# Design review: a minibinder against a phosphoribulokinase/uridine kinase domain-containing protein

The target is a phosphoribulokinase/uridine kinase domain-containing protein, or possibly one domain of it.

Target sequence: MLLTLTGGAGAGKTTLATALAADAPRTPVKVLHGDDYYFRTPERGVWTPDEAGVPRLDAGDPRSLDTDRLTQDTDAALEAAEFVIVDGMFAHHIAPRAPHLRFDVFVDLPADLRLARKIRRKCLSENFPLEVLLRNYVEHRREAHYRHVEPARHSCDLVVDGMLAPHILARQVWEAVTNQGLAKPSWSQLE

Starting binder: MSVEIYKEGKYIFVFFRAKDYKKIYKEVEELVEKLRGLGLNLELFIYSDIGDKYYRFTIKIKIN

The predicted pose of the binder on its target:
Amino acid sequence: MLLTLTGGAGAGKTTLATALAADAPRTPVKVLHGDDYYFRTPERGVWTPDEAGVPRLDAGDPRSLDTDRLTQDTDAALEAAEFVIVDGMFAHHIAPRAPHLRFDVFVDLPADLRLARKIRRKCLSENFPLEVLLRNYVEHRREAHYRHVEPARHSCDLVVDGMLAPHILARQVWEAVTNQGLAKPSWSQLE
Amino acid sequence: MSVEIYKEGKYIFVFFRAKDYKKIYKEVEELVEKLRGLGLNLELFIYSDIGDKYYRFTIKIKIN
């Protein structure tokens, strides 16, 4: 079974993926992070110069993600695992060919809270320059989110409130999956 | 910090990953200056602001 977790940067997708894997009703579970699948060289992807003229990858554009490689790795994971969890701003774009059941989740968080979480993590904990983050947000990432990410909420099977704790969200997702008959109920089996 | 080196054709790619942006950017800039001082033809690329895990940089070196 494939679970996709889509939502804006800072919405908590990776934390939810970890909680889902820990609480899965069966094993093995494979987690794939879309952030690991961006192109690494300028021949592919969308690149714009920074303030010093150095090329920076536009991570808000789905053309910068190697979706074919993510899809191929998802196909391989589906042959080897009971559950495959894929997180990423564009996780809903993958179309694996391996036979599977699928459940698409949108992790919703207001833009101001997503930005605040990103600033706390990147600038306060990871020493990323705040002015660079804010300029990139205002000039590129805000519009890119509403163009490429937000519309997925209307096609996902479930929208979850990113304000809630990860263990609460994980329980909501597994309950919804179980109620649709996509996984064995957790109360009927030991792990 | 981790470093991965990959050769493809006439190019060497050096991929850097780290959690501290300013520290790794400074170290990569110093390396680029040293390599250019040795006469190497290279380009620097930034993956900052990608994902939740690491800051990433790539040096592309043309070998003749």

All structures and binding effects here are computed estimates that await experimental confirmation.

## The binder's sheet and the target's 38–47 stretch

Round 1 makes the swap T58I in the binder's fourth strand, and I expect binding to be about unchanged. Thr58 hydrogen-bonds to the backbone of target Arg40, whereas isoleucine rests against target Pro42, apparently an even trade of polar for nonpolar contact. The starting binder remains the template, the best design so far, on which each swap is made.

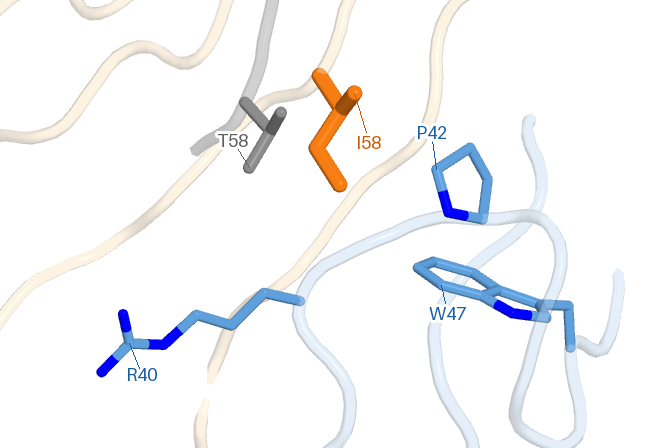
T58I beside target Arg40, Pro42 and Trp47, with the old side chain gray, the new one orange and target residues blue. Here and below, any dashes link polar atoms that lie close in one sampled model; the discussion ignores those that don't recur across predictions.

Round 2 assesses Y47F in the third strand, and the variant is predicted to bind about as strongly as the template. Binder Tyr47 hydrogen-bonds to the backbone of target Phe39, Arg40 and Thr41. Phenylalanine gives up those bonds but still lies against target Arg40 and Trp47, suggesting that the ring suffices in this pose. Tyrosine stays.

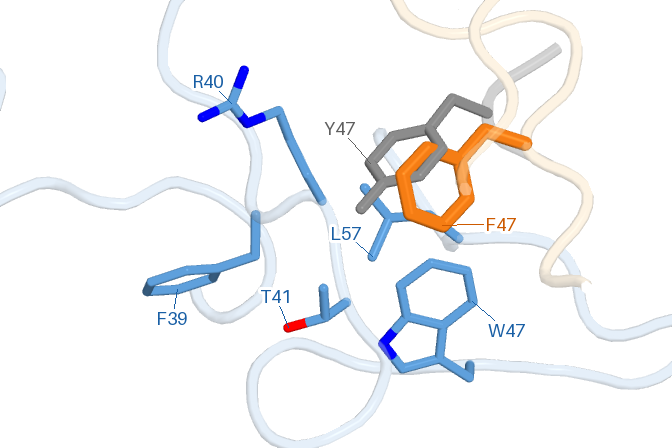
Y47F among target Phe39, Arg40, Thr41, Trp47 and Leu57.

Round 3 pairs F13Y in the second strand with D49F in the third, and relative to the template the predicted interaction is stronger. Binder Tyr13 keeps its contact with target Thr41, extends to Pro42 and hydrogen-bonds to Glu43. Binder position 49 exchanges its polar contacts, including salt bridges to target Lys118 and Arg141, for packing against Lys118 and Phe128. Either swap could account for the gain, and both enter the template.

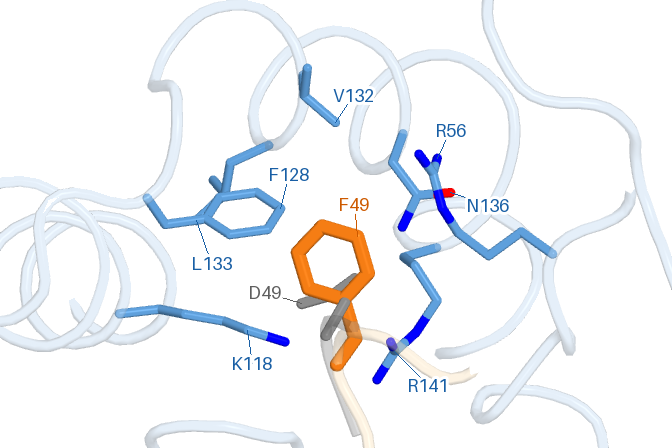
D49F with surrounding target residues, including Lys118, Phe128, Asn136 and Arg141.

Round 4 puts F45K and Y47E into the third strand, and the prediction comes back far worse than the template. Binder Phe45 covers target Pro42, Trp47 and Pro55, while binder Tyr47 meets target Arg40, Trp47 and Leu57. The variant cannot be placed reliably, so its contacts are unknown, but charges plausibly suit this largely nonpolar patch poorly. Neither swap is kept.

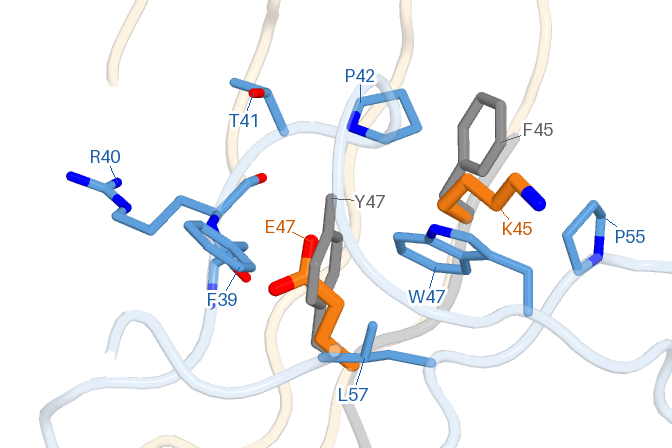
F45K and Y47E laid onto the earlier design's pose, near target Arg40, Pro42, Trp47, Pro55 and Leu57.

Round 5 tries F49W in the third strand, which I expect to strengthen binding. Where phenylalanine touches target Lys118 and Phe128, the larger indole settles against target Asp35, Tyr38, Leu57 and Ala59. The whole pose moves: binder Arg17, Asp20 and Tyr21 gain polar links to target Asp36, Asn127 and Glu126 respectively, while binder Tyr13 loses its bond to target Glu43. The benefit may therefore reflect the new seating as well as the ring. Trp49 joins the template.

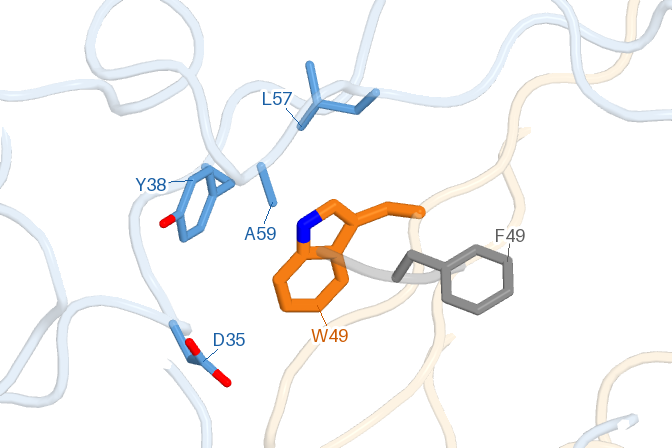
F49W, with the old binder laid onto the new pose, beside target Asp35, Tyr38, Leu57 and Ala59.

Round 6 assesses Y47E alone, and the variant is predicted to bind far less strongly than the template. Binder Tyr47 now sits against target Pro42, Trp47 and Pro55; glutamate reaches only Leu57. The binder shifts, and its Ser48 loses a backbone bond to target Pro55. A carboxylate seems a poor substitute for a ring on this surface, and the swap is dropped.

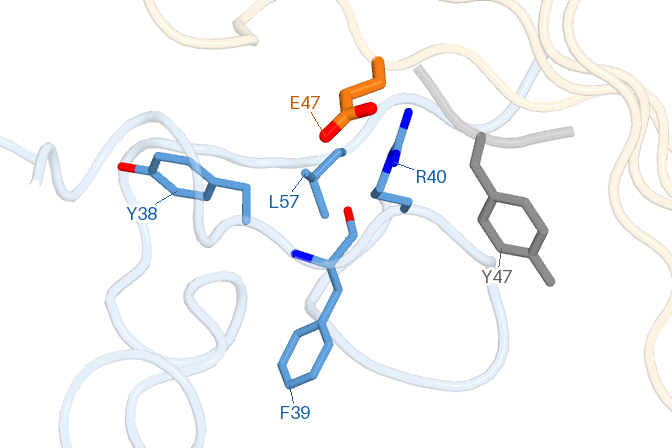
Y47E, with the old binder laid onto the new pose, near target Tyr38, Phe39, Arg40 and Leu57.

Round 7 introduces E4W in the first strand, making the modelled interaction far weaker than the template's. Binder Glu4 forms a salt bridge with target Arg40, which tryptophan only grazes, and the bridge from binder Arg17 to target Asp36 also disappears. Bulk apparently cannot replace the complementary charge, so Glu4 stays.

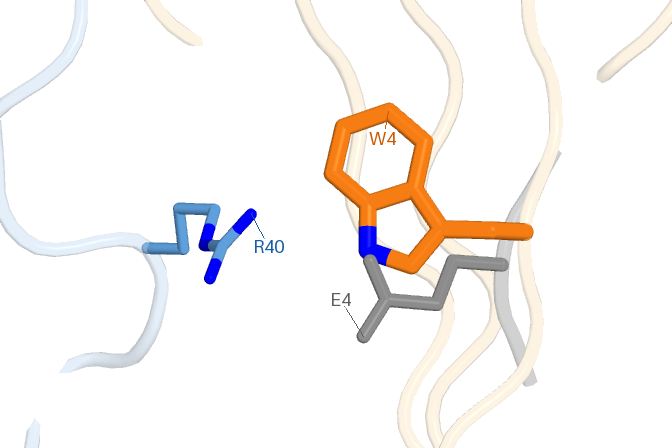
E4W next to target Arg40.

Round 8 compares Y47Q with the template, and the computed result is worse. Glutamine leaves the tyrosine's site on target Pro42, Trp47 and Pro55 to hydrogen-bond with the backbone of Tyr38 and Phe39, and the pose changes. Since a neutral replacement also loses ground, the missing ring probably matters in addition to charge. The template is unchanged.

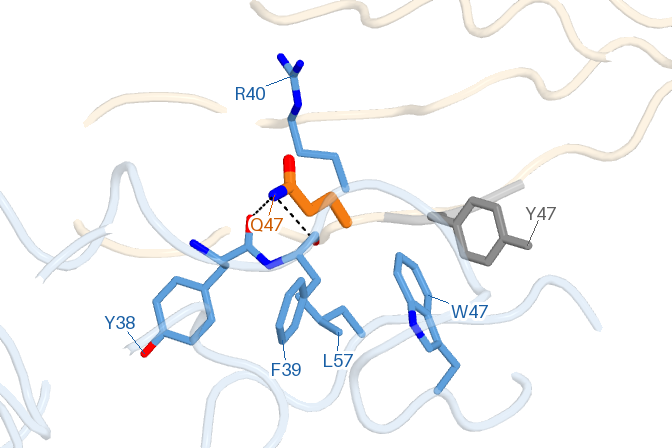
Y47Q, with the old binder laid onto the new pose, near target Tyr38, Phe39, Arg40 and Trp47.

Round 9 makes I46L in the third strand, and my expectation is weaker binding. Binder Ile46 rests on target Val54, whereas leucine meets Thr41, Pro42 and Pro55, and the polar links gained with Trp49 are lost. Isoleucine's beta-branched shape favors strands and may help hold this one in position. It is retained.

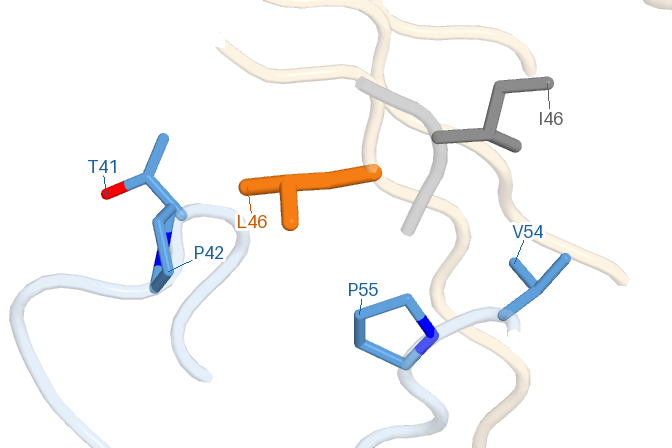
I46L among target Thr41, Pro42, Val54 and Pro55.

## Around target Phe128 and Asp35

Round 10 assesses Y21K in the binder's helix together with I50Q in the third strand; predicted binding is far weaker than the template's. Binder Tyr21 lies against target Phe128 and Pro129, and binder Ile50 against target Arg56 and Phe128. No dependable pose emerges for the variant. Removing nonpolar cover from Phe128 is a plausible cause, though neither swap is isolated. Both are discarded.

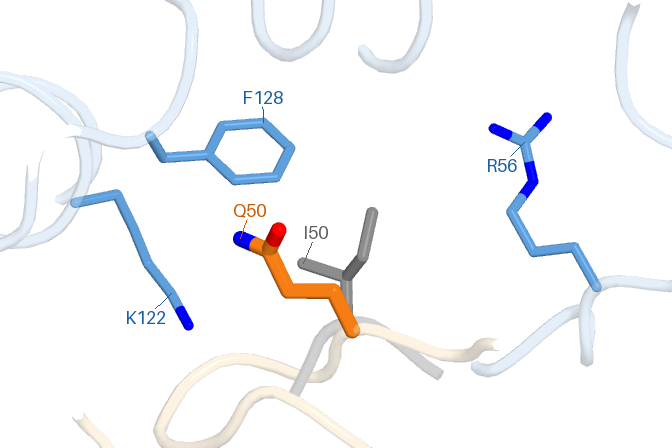
I50Q near target Arg56, Lys122 and Phe128.

Round 11 combines R17N in the second strand with K22A in the helix, and relative to the template the computed interaction is weaker. Asparagine forfeits the arginine's salt bridge to target Asp36 and finds no lasting partner. Binder position 22 only skims the target as either lysine or alanine. The pose also moves, pulling binder Tyr47 off target Pro42 and Pro55. The loss cannot be assigned to one swap, and neither is kept.

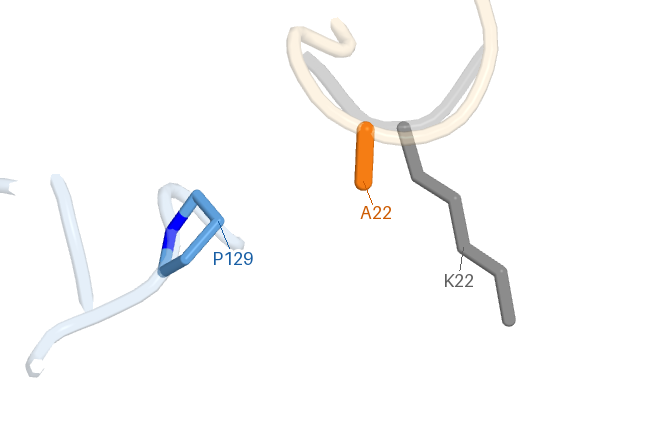
K22A, with the old binder laid onto the new pose, near target Pro129.

Round 12 places K53R in the loop between the third and fourth strands, and the prediction comes back better than the template. Lysine hydrogen-bonds to target Thr14; arginine instead lies against His33 and forms a salt bridge with Asp36, keeping the contact with Asp35. Its longer reach and broad charged group probably suit this acidic spot. Arg53 is carried forward.

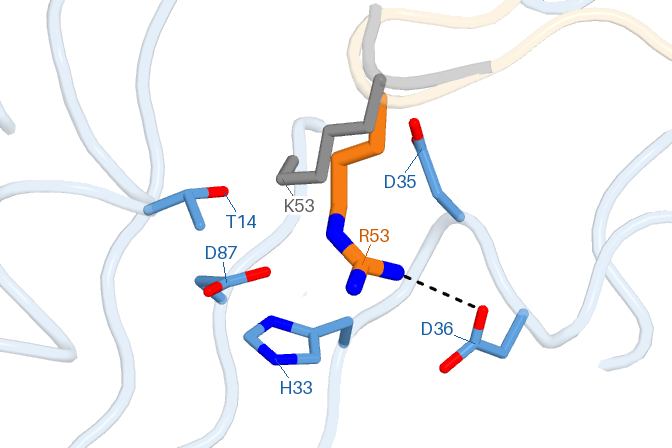
K53R among target Thr14, His33, Asp35, Asp36 and Asp87.

## The sheet and its neighboring contacts

Round 13 joins F15Y in the second strand to Y47E, and I expect the pair to weaken binding greatly. Binder Tyr15 keeps the phenylalanine's contact with target Arg40 but loses Thr41. Binder Glu47 leaves the tyrosine's site for a salt bridge with target Arg40, and in the shifted pose binder Ser48 loses its backbone pairing with target Pro55 and Leu57. The result echoes Y47E alone and says little about F15Y. The template stands.

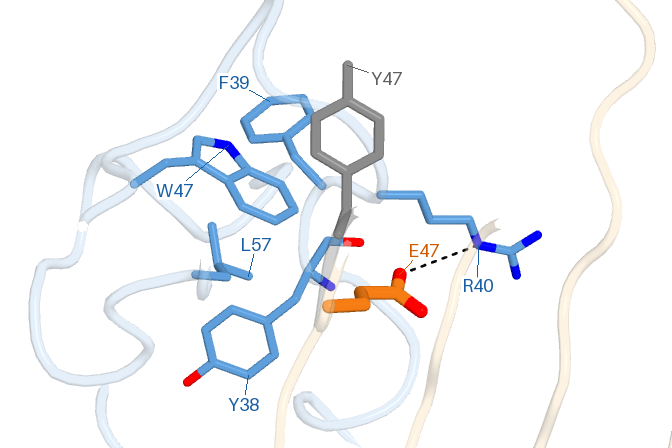
Y47E, with the old binder laid onto the new pose, beside target Phe39, Arg40, Trp47 and Leu57.

Round 14 assesses S48Q in the third strand, and modelled binding is about as strong as the template's. Glutamine adds a hydrogen bond to target Asp50 and contacts with Val54 and Arg56, while the backbone pairing with Pro55 and Leu57 persists. This position seems to contribute mainly through its backbone. Ser48 stays.

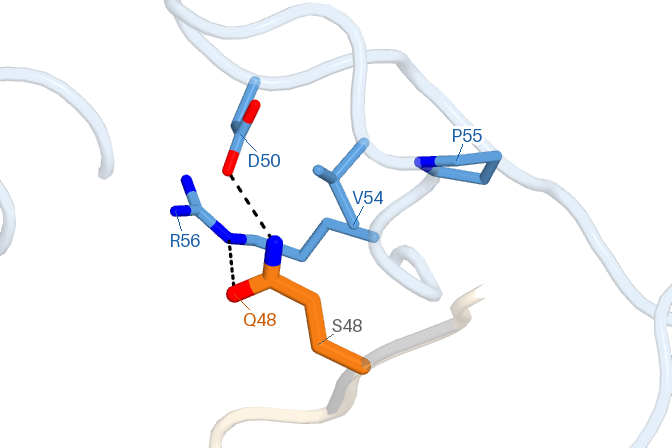
S48Q alongside target Asp50, Val54, Pro55 and Arg56.

Round 15 combines K22F in the helix with the loop reversion R53K, making the predicted interaction far weaker than the template's. Binder position 22 remains at the fringe, brushing target Asn127. Binder Lys53 loses the arginine's hold on target His33, Asp35 and Asp36 and only grazes Lys122. The direction agrees with round 12, but the reversion alone may not explain so large a drop. Neither swap is adopted.

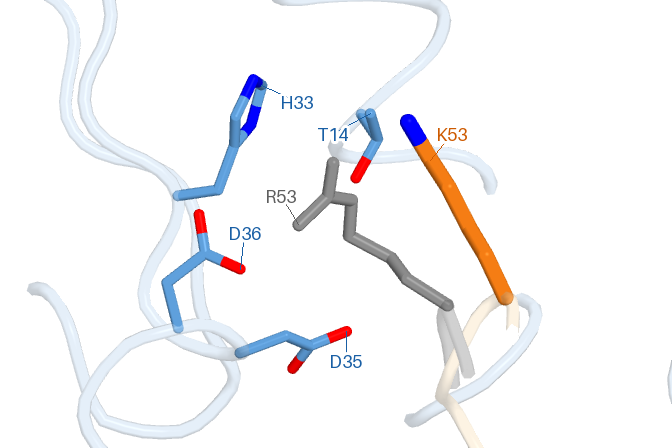
R53K near target Thr14, His33, Asp35 and Asp36.

Round 16 compares F15T in the second strand with the template, and the two are computed to be roughly equivalent. Binder Phe15 lies against target Arg40 and Thr41, whereas threonine scarcely reaches Arg40. The ring appears dispensable, but with no gain the template stays as it is.

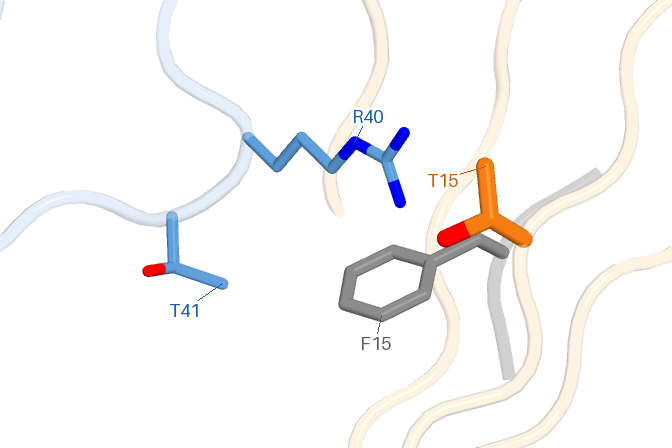
F15T beside target Arg40 and Thr41.

Round 17 makes Y47F on the current template, and my expectation is much weaker binding. Phenylalanine keeps target Trp47 but leaves Pro42 and Pro55 for Phe39, Arg40, Thr41 and Leu57, while binder Trp49 loses target Asp35 and Tyr38. The contrast with round 2 suggests that tolerance depends on the pose. The tyrosine's hydroxyl shows no hydrogen bond to the target here, so the contacts do not fully explain the loss. Tyr47 stays.

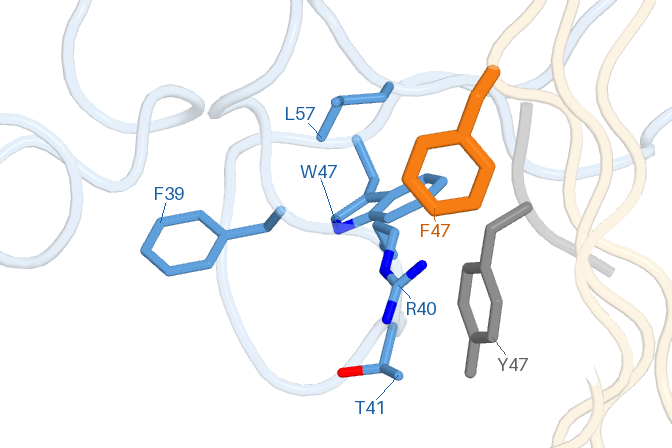
Y47F with target Phe39, Arg40, Thr41, Trp47 and Leu57.

Round 18 assesses F15I in the second strand with Y55F in the fourth, and the variant is predicted to bind more strongly than the template. Binder Ile15 gives up target Thr41 and hardly meets Arg40. Binder Phe55 sheds the tyrosine's hydrogen bonds to target Lys122 and Glu126 and nestles against both, along with Phe128. The neutral F15T result hints that Y55F matters, but isoleucine is not threonine, so the credit remains unresolved. Both swaps are kept.

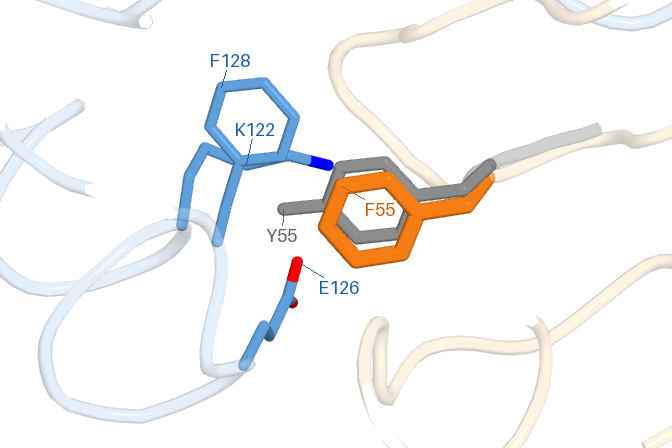
Y55F among target Lys122, Glu126 and Phe128.

## The whole interface

The best design is the round 18 variant, carrying F13Y, F15I, D49W, K53R and Y55F. It is predicted to bind far better than the starting binder, with a confidently modelled interface.

Final binder: MSVEIYKEGKYIYVIFRAKDYKKIYKEVEELVEKLRGLGLNLELFIYSWIGDRYFRFTIKIKIN

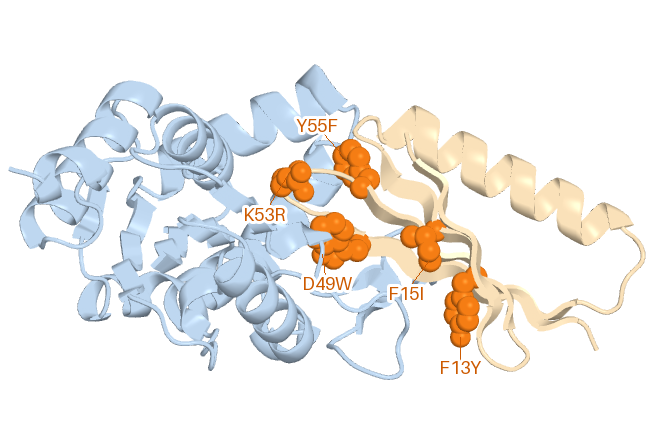
The final complex, with the target pale blue, the binder pale orange and side chains that differ from the start as orange spheres.

The predictions favor a binder whose third strand pairs with target Pro55 and Leu57 through the backbone of position 48, where serine or glutamine serves. Around it, they favor isoleucine at 46 against target Val54, tyrosine at 47 against target Pro42, Trp47 and Pro55, and tryptophan at 49 against target Asp35, Tyr38, Leu57 and Ala59.

Beyond that strand, they favor complementary charges: binder Glu4 for target Arg40, and binder Arg53 for target Asp36. Nonpolar side chains at binder positions 21, 50 and 55 surround target Phe128, although the evidence for these, as for binder Tyr13 and Arg17, comes only from paired swaps. Binder position 15 does not appear to need a ring.

The predictions argue against glutamate or glutamine at binder position 47, leucine at 46, tryptophan at 4, and making 21 and 50 polar together. Even phenylalanine at 47, tolerated in the starting pose, is strongly disfavored in the later one, so a neutral swap needs rechecking whenever the binder's seating changes.